# Mutating a nanobody against a Streptomyces metalloprotease

The target was a matrixin family metalloprotease from an unclassified Streptomyces.

Target sequence: MYDDARRHAIAAWSGRGLRKIRFPEDDAARIADLEWADVNRTDGEWRNVGGAWIGLPGTDTLALNSAYVGRGKKHGNKADRRQIAAHELGHALGFCHKDPARGGPTLMAPRLRDGAANGWPTARDRRNYKALWG

Starting nanobody, numbered sequentially along its chain: EVQLVESGGGLVQAGGSLRLSCAASGFTIRTYTLTWYRQAPGKEREWVAAIDSFGIIKYADSVKGRFTISRDNSKNTVYLQMNSLKPEDTAVYYCNVIRRDYDGPDENYWGQGTQVTVSS

Backbone model:
Amino acid sequence: MYDDARRHAIAAWSGRGLRKIRFPEDDAARIADLEWADVNRTDGEWRNVGGAWIGLPGTDTLALNSAYVGRGKKHGNKADRRQIAAHELGHALGFCHKDPARGGPTLMAPRLRDGAANGWPTARDRRNYKALWG
Amino acid sequence: EVQLVESGGGLVQAGGSLRLSCAASGFTIRTYTLTWYRQAPGKEREWVAAIDSFGIIKYADSVKGRFTISRDNSKNTVYLQMNSLKPEDTAVYYCNVIRRDYDGPDENYWGQGTQVTVSS
């Protein structure tokens, strides 16, 4: 359902000096057993969660939650979907949440409004990528 | 101090059932993935079942349909219901959590294990 956001996330983490991790074309998870999922949940821990990284043995799943990013929802626009998807892919690459007030703008901010609204890694994210992946 | 304590193991005949518990202290399990592993004598430790903070569950193929993992955040405990037990399920069962918080190294915690022995 959210192919635009998925493709954006892969492009965001594949460009300009971000060449260490390869993503299979058309969603074939290969290196990290990466899978994309659509969910529609508001119960329990899903409350107010637009996307999630679900790291289970042998599989990383990136979920977009239609309850908050679906058509007509608060975050159901292209830009928010792109930002959320790129943020969650960042978790699958090994990045924790980062505080933008302590080190500058970052895609990995805990809240959507505090993150990189264009959905692209910032200079800080690129430095962190190089530190982790070389 | 973070601790995971497994219980509920024992000796059971093939076809029987056991329910394992993993009680956590020193942290709240609500936001973490909990994984059951097992290790049979002379074999590598292998994962069996995992449940994440959202309630998403994964089973190893060898136990799918027979084992059920669940969590009770109010009791800070994860369970493994094991049905239709086979001799090849004989192992020490371990509970595991990896704590991955804001800016810091991953913290990997294991319980001491509980023995499950399935006789034919």

All structures and binding effects were predicted from computer-generated interfaces, and none was measured.

## 1. Phe54His and Ile56Phe

Phe54His and Ile56Phe, both in the binder's CDR2 loop, left predicted binding about unchanged. Phe54 had rested against target Glu45, Trp46, Val49 and Ala52. Histidine lost Val49 but added a backbone hydrogen bond to Trp46, while Phe56 kept target Ile54 and also reached Trp46. Gains and losses may have balanced, and the starting design remained the baseline.

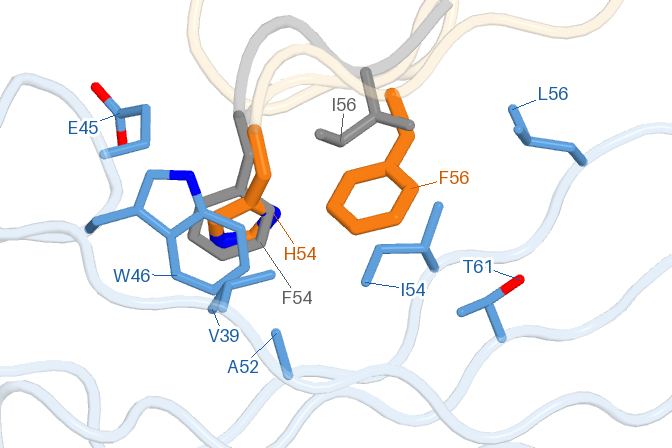
Phe54His and Ile56Phe, with old side chains in gray, new ones in orange and target residues, including Glu45, Trp46 and Ile54, in blue. Each close-up shows one of several predicted models, with close polar atoms joined by dashes; the text goes by what most predictions agree on, which may be fewer bonds.

## 2. Asp52Gly, Phe54Met and Tyr102Phe

Combining Asp52Gly and Phe54Met in CDR2 with Tyr102Phe in CDR3 was predicted to be very damaging. Asp52 had contacted target Ile54, and Tyr102 had lain against target His97, Lys98, Asp99 and Pro110, hydrogen bonding to the backbone of Lys98 and Asp99. The variant removed a carboxylate, an aromatic ring and a hydroxyl at once. It could not be placed reliably, and the costliest loss remained unknown.

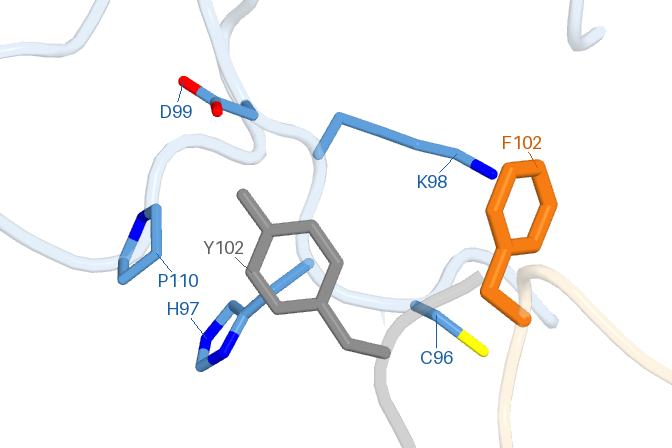
Tyr102Phe, laid onto the earlier design's pose, near target His97, Lys98, Asp99 and Pro110.

## 3. Ser53Thr and Phe54Gln

Predicted binding fell sharply with Ser53Thr and Phe54Gln in CDR2. Ser53 had only grazed target Glu45, so replacing the well-packed Phe54 ring with a polar amide seemed the likelier cause. No dependable structure emerged to check this.

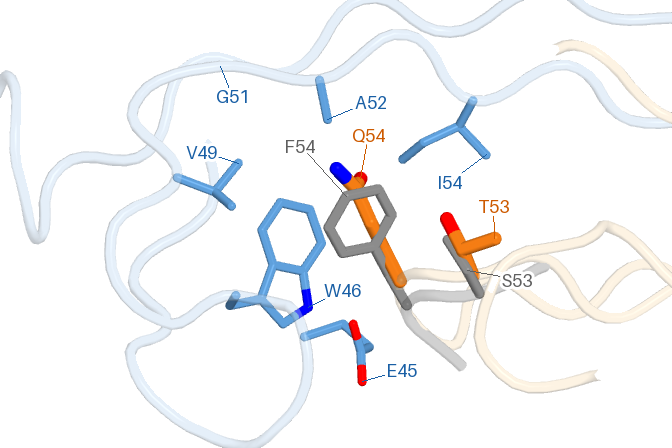
Ser53Thr and Phe54Gln, laid onto the earlier design's pose, near target Glu45, Trp46, Val49 and Ala52.

## 4. Ile56Trp

Ile56Trp in CDR2 improved predicted binding. Isoleucine had packed against target Ile54 alone, whereas tryptophan also reached Ala37 and Thr61. The broad indole probably covered these target strands better, outweighing a loss of packing between binder Arg100 and target Trp53. This variant became the baseline.

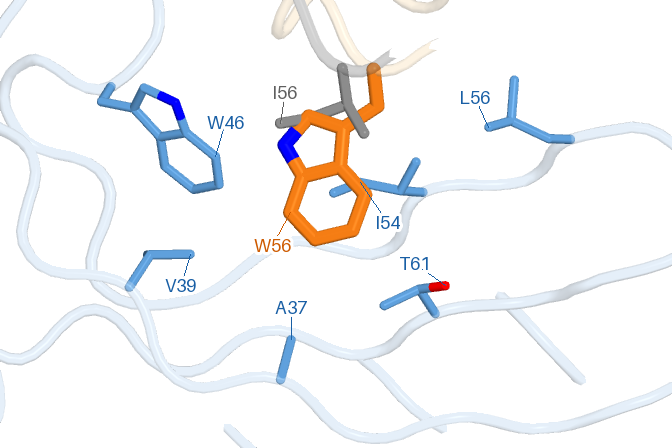
Ile56Trp among target residues including Ala37, Ile54 and Thr61.

## 5. Thr33Leu

The CDR1 mutation Thr33Leu was predicted to be tolerated. Both side chains merely brushed target Gly55 and Leu56. Binder Arg100 regained its packing against target Trp53, but with no clear overall benefit, and the baseline stayed as it was.

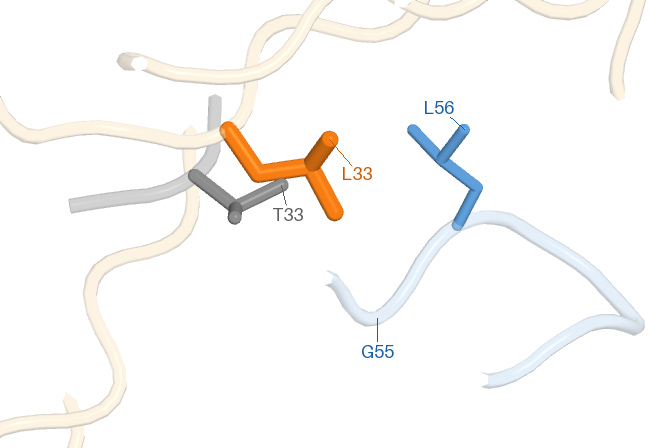
Thr33Leu beside target Gly55 and Leu56.

## 6. Ile51Val, Ile57Thr and Arg100Leu

Ile51Val and Ile57Thr in CDR2, together with Arg100Leu in CDR3, greatly reduced predicted binding. Both isoleucines had made only glancing contact with target Leu56, as had Arg100 with target Trp53. These slight contacts did not explain the loss, and the variant's placement was uncertain.

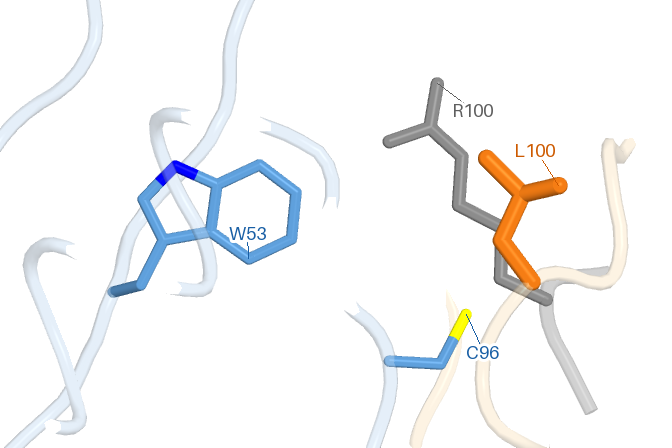
Arg100Leu near target Trp53 and Cys96.

## 7. Ser53Asn

Ser53Asn in CDR2 was predicted to be harmless but brought no clear gain. Like serine, the neutral asparagine hardly engaged target Glu45. It was not carried forward.

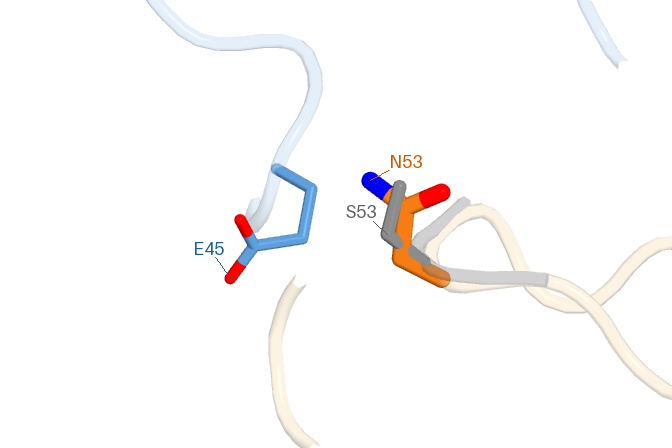
Ser53Asn beside target Glu45.

## 8. Ser53Ala and Phe54Val

The CDR2 pair Ser53Ala and Phe54Val was predicted to be harmful. Ser53 had offered little contact, but Phe54 had spanned target Glu45, Trp46, Val49, Ala52 and Ile54. A short, branched valine probably could not cover that surface, although no trustworthy model of this complex was obtained and neither mutation was tested alone.

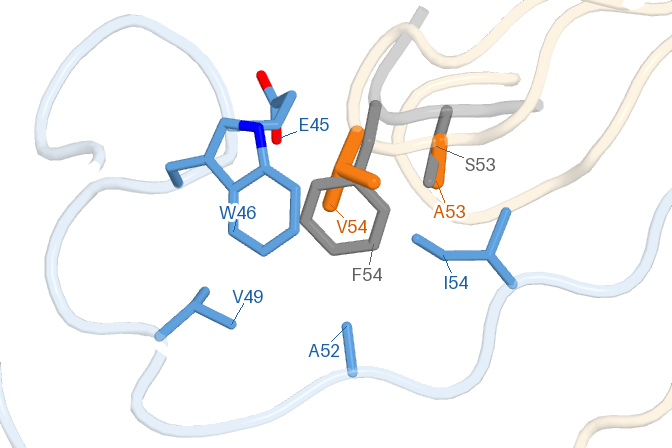
Ser53Ala and Phe54Val near target Glu45, Trp46, Val49, Ala52 and Ile54.

## 9. Ser53Arg

Ser53Arg in CDR2 was predicted to be advantageous. Arginine formed a salt bridge with target Glu45, which serine had only skimmed. Since asparagine had made no difference, reach and positive charge probably mattered. Binder Trp56 also picked up target Val39 and Trp46, while Phe54 lost target Val49. Arg53 joined Trp56 in the baseline.

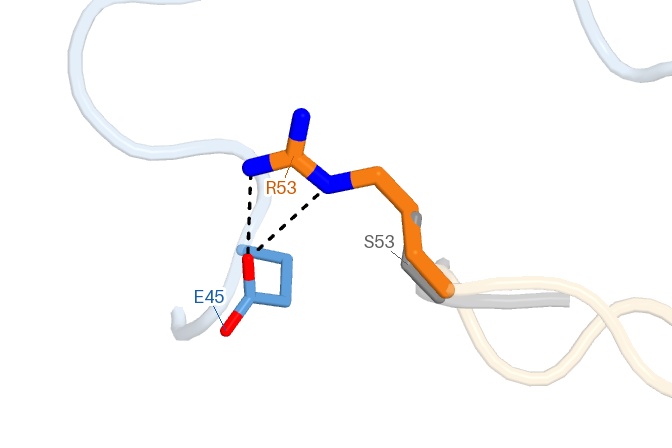
Ser53Arg beside target Glu45.

## 10. Ala50Met

Predicted binding was much reduced by Ala50Met in CDR2. Alanine's methyl group had sat against Pro57 in a target loop. Methionine may have been too large for that space, though the modelled complex was too uncertain to show a clash.

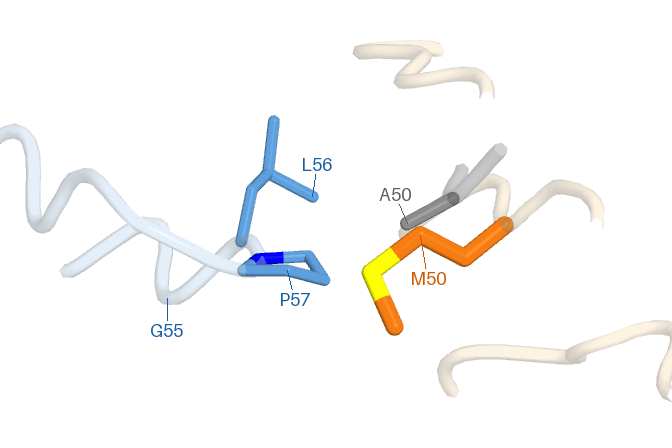
Ala50Met near target Gly55, Leu56 and Pro57.

## 11. Asp52Leu

Asp52Leu in CDR2 was predicted to be severely damaging. Aspartate had packed against target Ile54, a hydrophobic neighbor that might seem to suit leucine, yet the variant found no convincing binding position. Leucine's shape may have fitted poorly, or the carboxylate may have supported the binder's own loop.

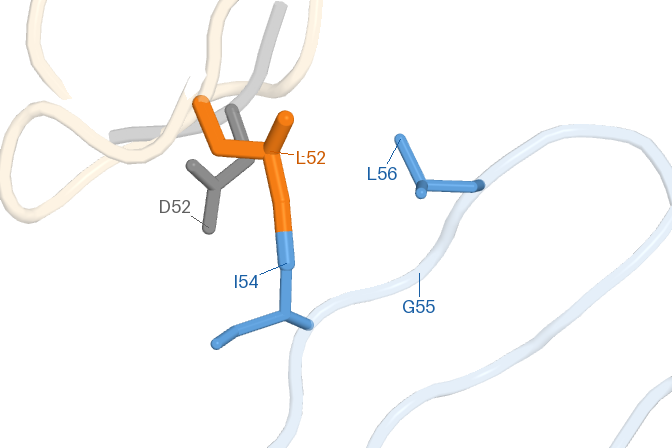
Asp52Leu near target Ile54, Gly55 and Leu56.

## 12. Asp52Glu and Tyr102Lys

Together, Asp52Glu in CDR2 and Tyr102Lys in CDR3 improved predicted binding. Glutamate preserved the negative charge and the contact with target Ile54, and its longer chain also reached Leu56. Tyr102 had by then packed only against target His97, and the lysine just grazed target Cys96.

Elsewhere, binder Thr33 gained a hydrogen bond to the backbone of target Gly55, and binder Arg53 and Arg100 packed against target Glu45 and Trp53, respectively. Trp56 lost target Val39 and Trp46. Neither mutation could be credited alone, and both entered the baseline.

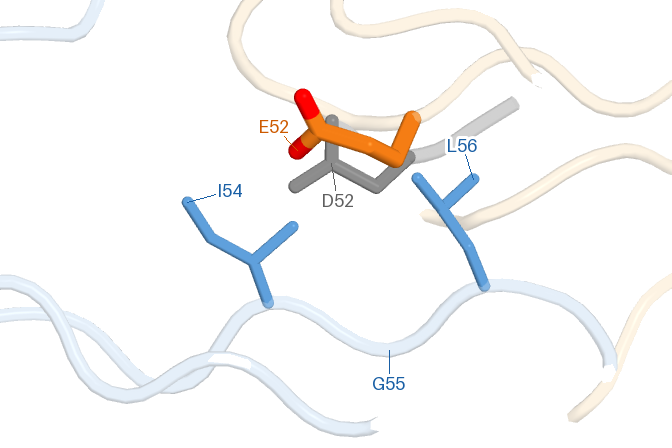
Asp52Glu near target Ile54, Gly55 and Leu56.

## 13. Thr33Leu, Ile98Glu and Asp101Glu

Thr33Leu in CDR1, combined with Ile98Glu and Asp101Glu in CDR3, was predicted to be helpful. Asp101 had scarcely reached target Cys96, but Glu101 packed against Trp53, Phe95 and Cys96. Leu33 gave up the hydrogen bond to target Gly55, and binder position 98 made no stable target contact before or after.

Neighboring contacts shifted too. Binder Arg100 traded a hydrogen bond to the backbone of target His91 for one to that of Leu56. It also left target Gly94, where binder Lys102 gained packing and a backbone-to-backbone hydrogen bond. Better seating of CDR3 was a plausible explanation, though no single mutation was shown to cause the gain. All three were carried forward.

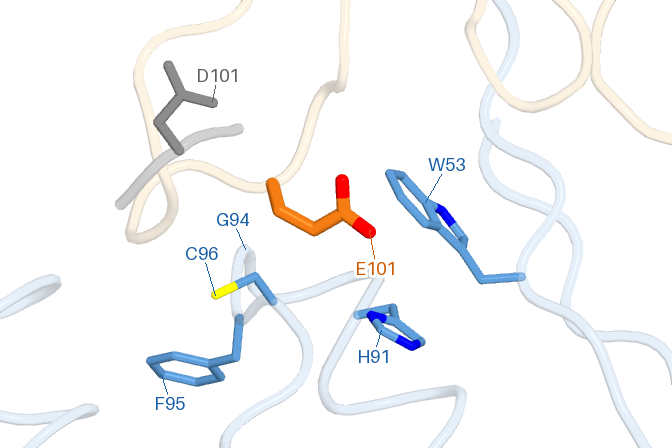
Asp101Glu, with the old binder laid onto the new pose, near target Trp53, Phe95 and Cys96.

## 14. Leu33Met, Phe54Met and Arg100Phe

Leu33Met, Phe54Met and Arg100Phe, one in each CDR, strongly reduced predicted binding. Met33 gained packing against target Leu56, while Met54 lost target Ala52 and added a backbone hydrogen bond to Trp46. Phe100 kept neither arginine's packing against target Trp53 nor its hydrogen bond to the Leu56 backbone, and binder Glu101 lost target Trp53, Phe95 and Cys96. This loosening of CDR3 probably contributed, as may the loss of the Phe54 ring.

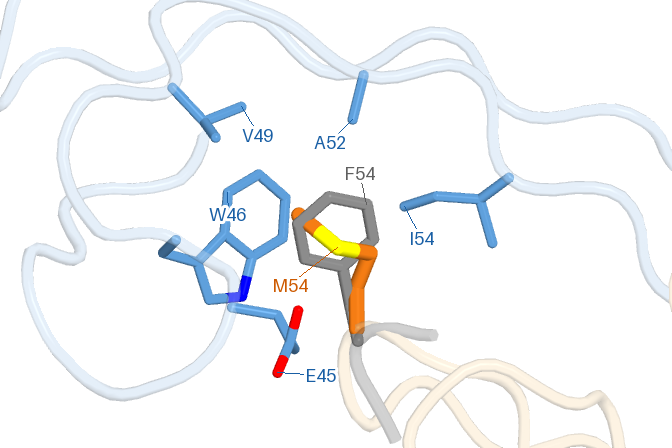
Phe54Met near target Glu45, Trp46, Val49 and Ala52.

## 15. Leu33Phe, Glu101Lys and Asp103Leu

Leu33Phe in CDR1 with Glu101Lys and Asp103Leu in CDR3 was predicted to be very harmful. Phe33 packed against target Gly55, Leu56 and Pro57, but Lys101 abandoned target Trp53, Phe95 and Cys96 for a faint contact with His97.

Binder Asp103 had hydrogen bonded to the backbone of target Gly94 and Cys96, rested against Phe95 and formed a salt bridge with Lys98. Leucine instead simply packed against target Lys98, Asp99 and Pro110. Binder Arg100 lost its hydrogen bond to target Leu56, and Lys102 switched from target Gly94 to His97. Removing both acidic side chains probably disrupted a polar network that the new packing could not replace.

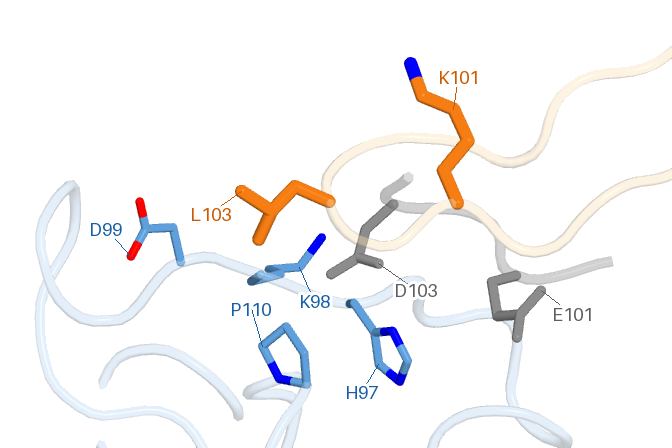
Glu101Lys and Asp103Leu, with the old binder laid onto the new pose, near target His97, Lys98, Asp99 and Pro110.

## The final design

Variant 13 was the best overall, carrying Thr33Leu, Asp52Glu, Ser53Arg, Ile56Trp, Ile98Glu, Asp101Glu and Tyr102Lys. Its predicted binding was greatly improved over the start, and its interface was modelled with confidence.

Final sequence: EVQLVESGGGLVQAGGSLRLSCAASGFTIRTYLLTWYRQAPGKEREWVAAIERFGWIKYADSVKGRFTISRDNSKNTVYLQMNSLKPEDTAVYYCNVERREKDGPDENYWGQGTQVTVSS

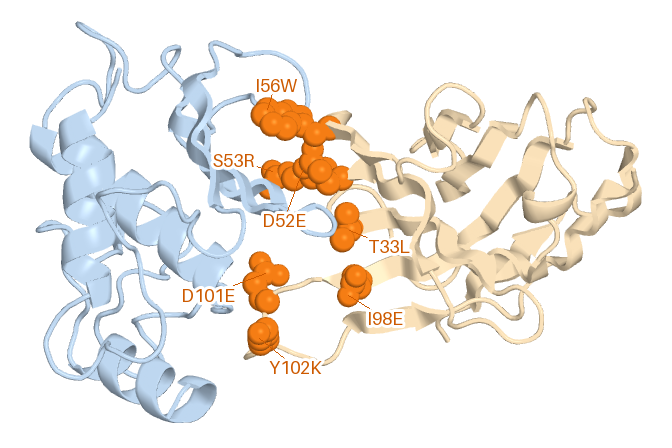
The whole final complex, with the target in pale blue, the binder in pale orange and side chains that differ from the start as orange spheres.

## What this target wants from a binder

Around target Glu45, the predictions favored long, positive side chains, with binder Arg30 and Arg53 both forming salt bridges. They also favored tryptophan at binder position 56, over target Ile54 and Thr61, and apparently an aromatic ring at binder position 54, beside target Trp46. Histidine there was tolerated, whereas variants with methionine, glutamine or valine fared worse, although all carried other mutations too.

Target Pro57 was held by binder framework residue Trp47 along with Ala50 and Lys58, the last also hydrogen bonding to the Pro57 backbone and target Thr59. The predictions favored keeping binder position 50 small and position 52 acidic: methionine at the first and leucine at the second were each very damaging alone.

In CDR3, the favored arrangement placed Arg100 and Glu101 against target Trp53, the Lys102 backbone against target Gly94, and Asp103 in a salt bridge with target Lys98. The combined mutations argued against hydrophobic replacements at binder positions 100 and 103, and against reversing the charge at 101.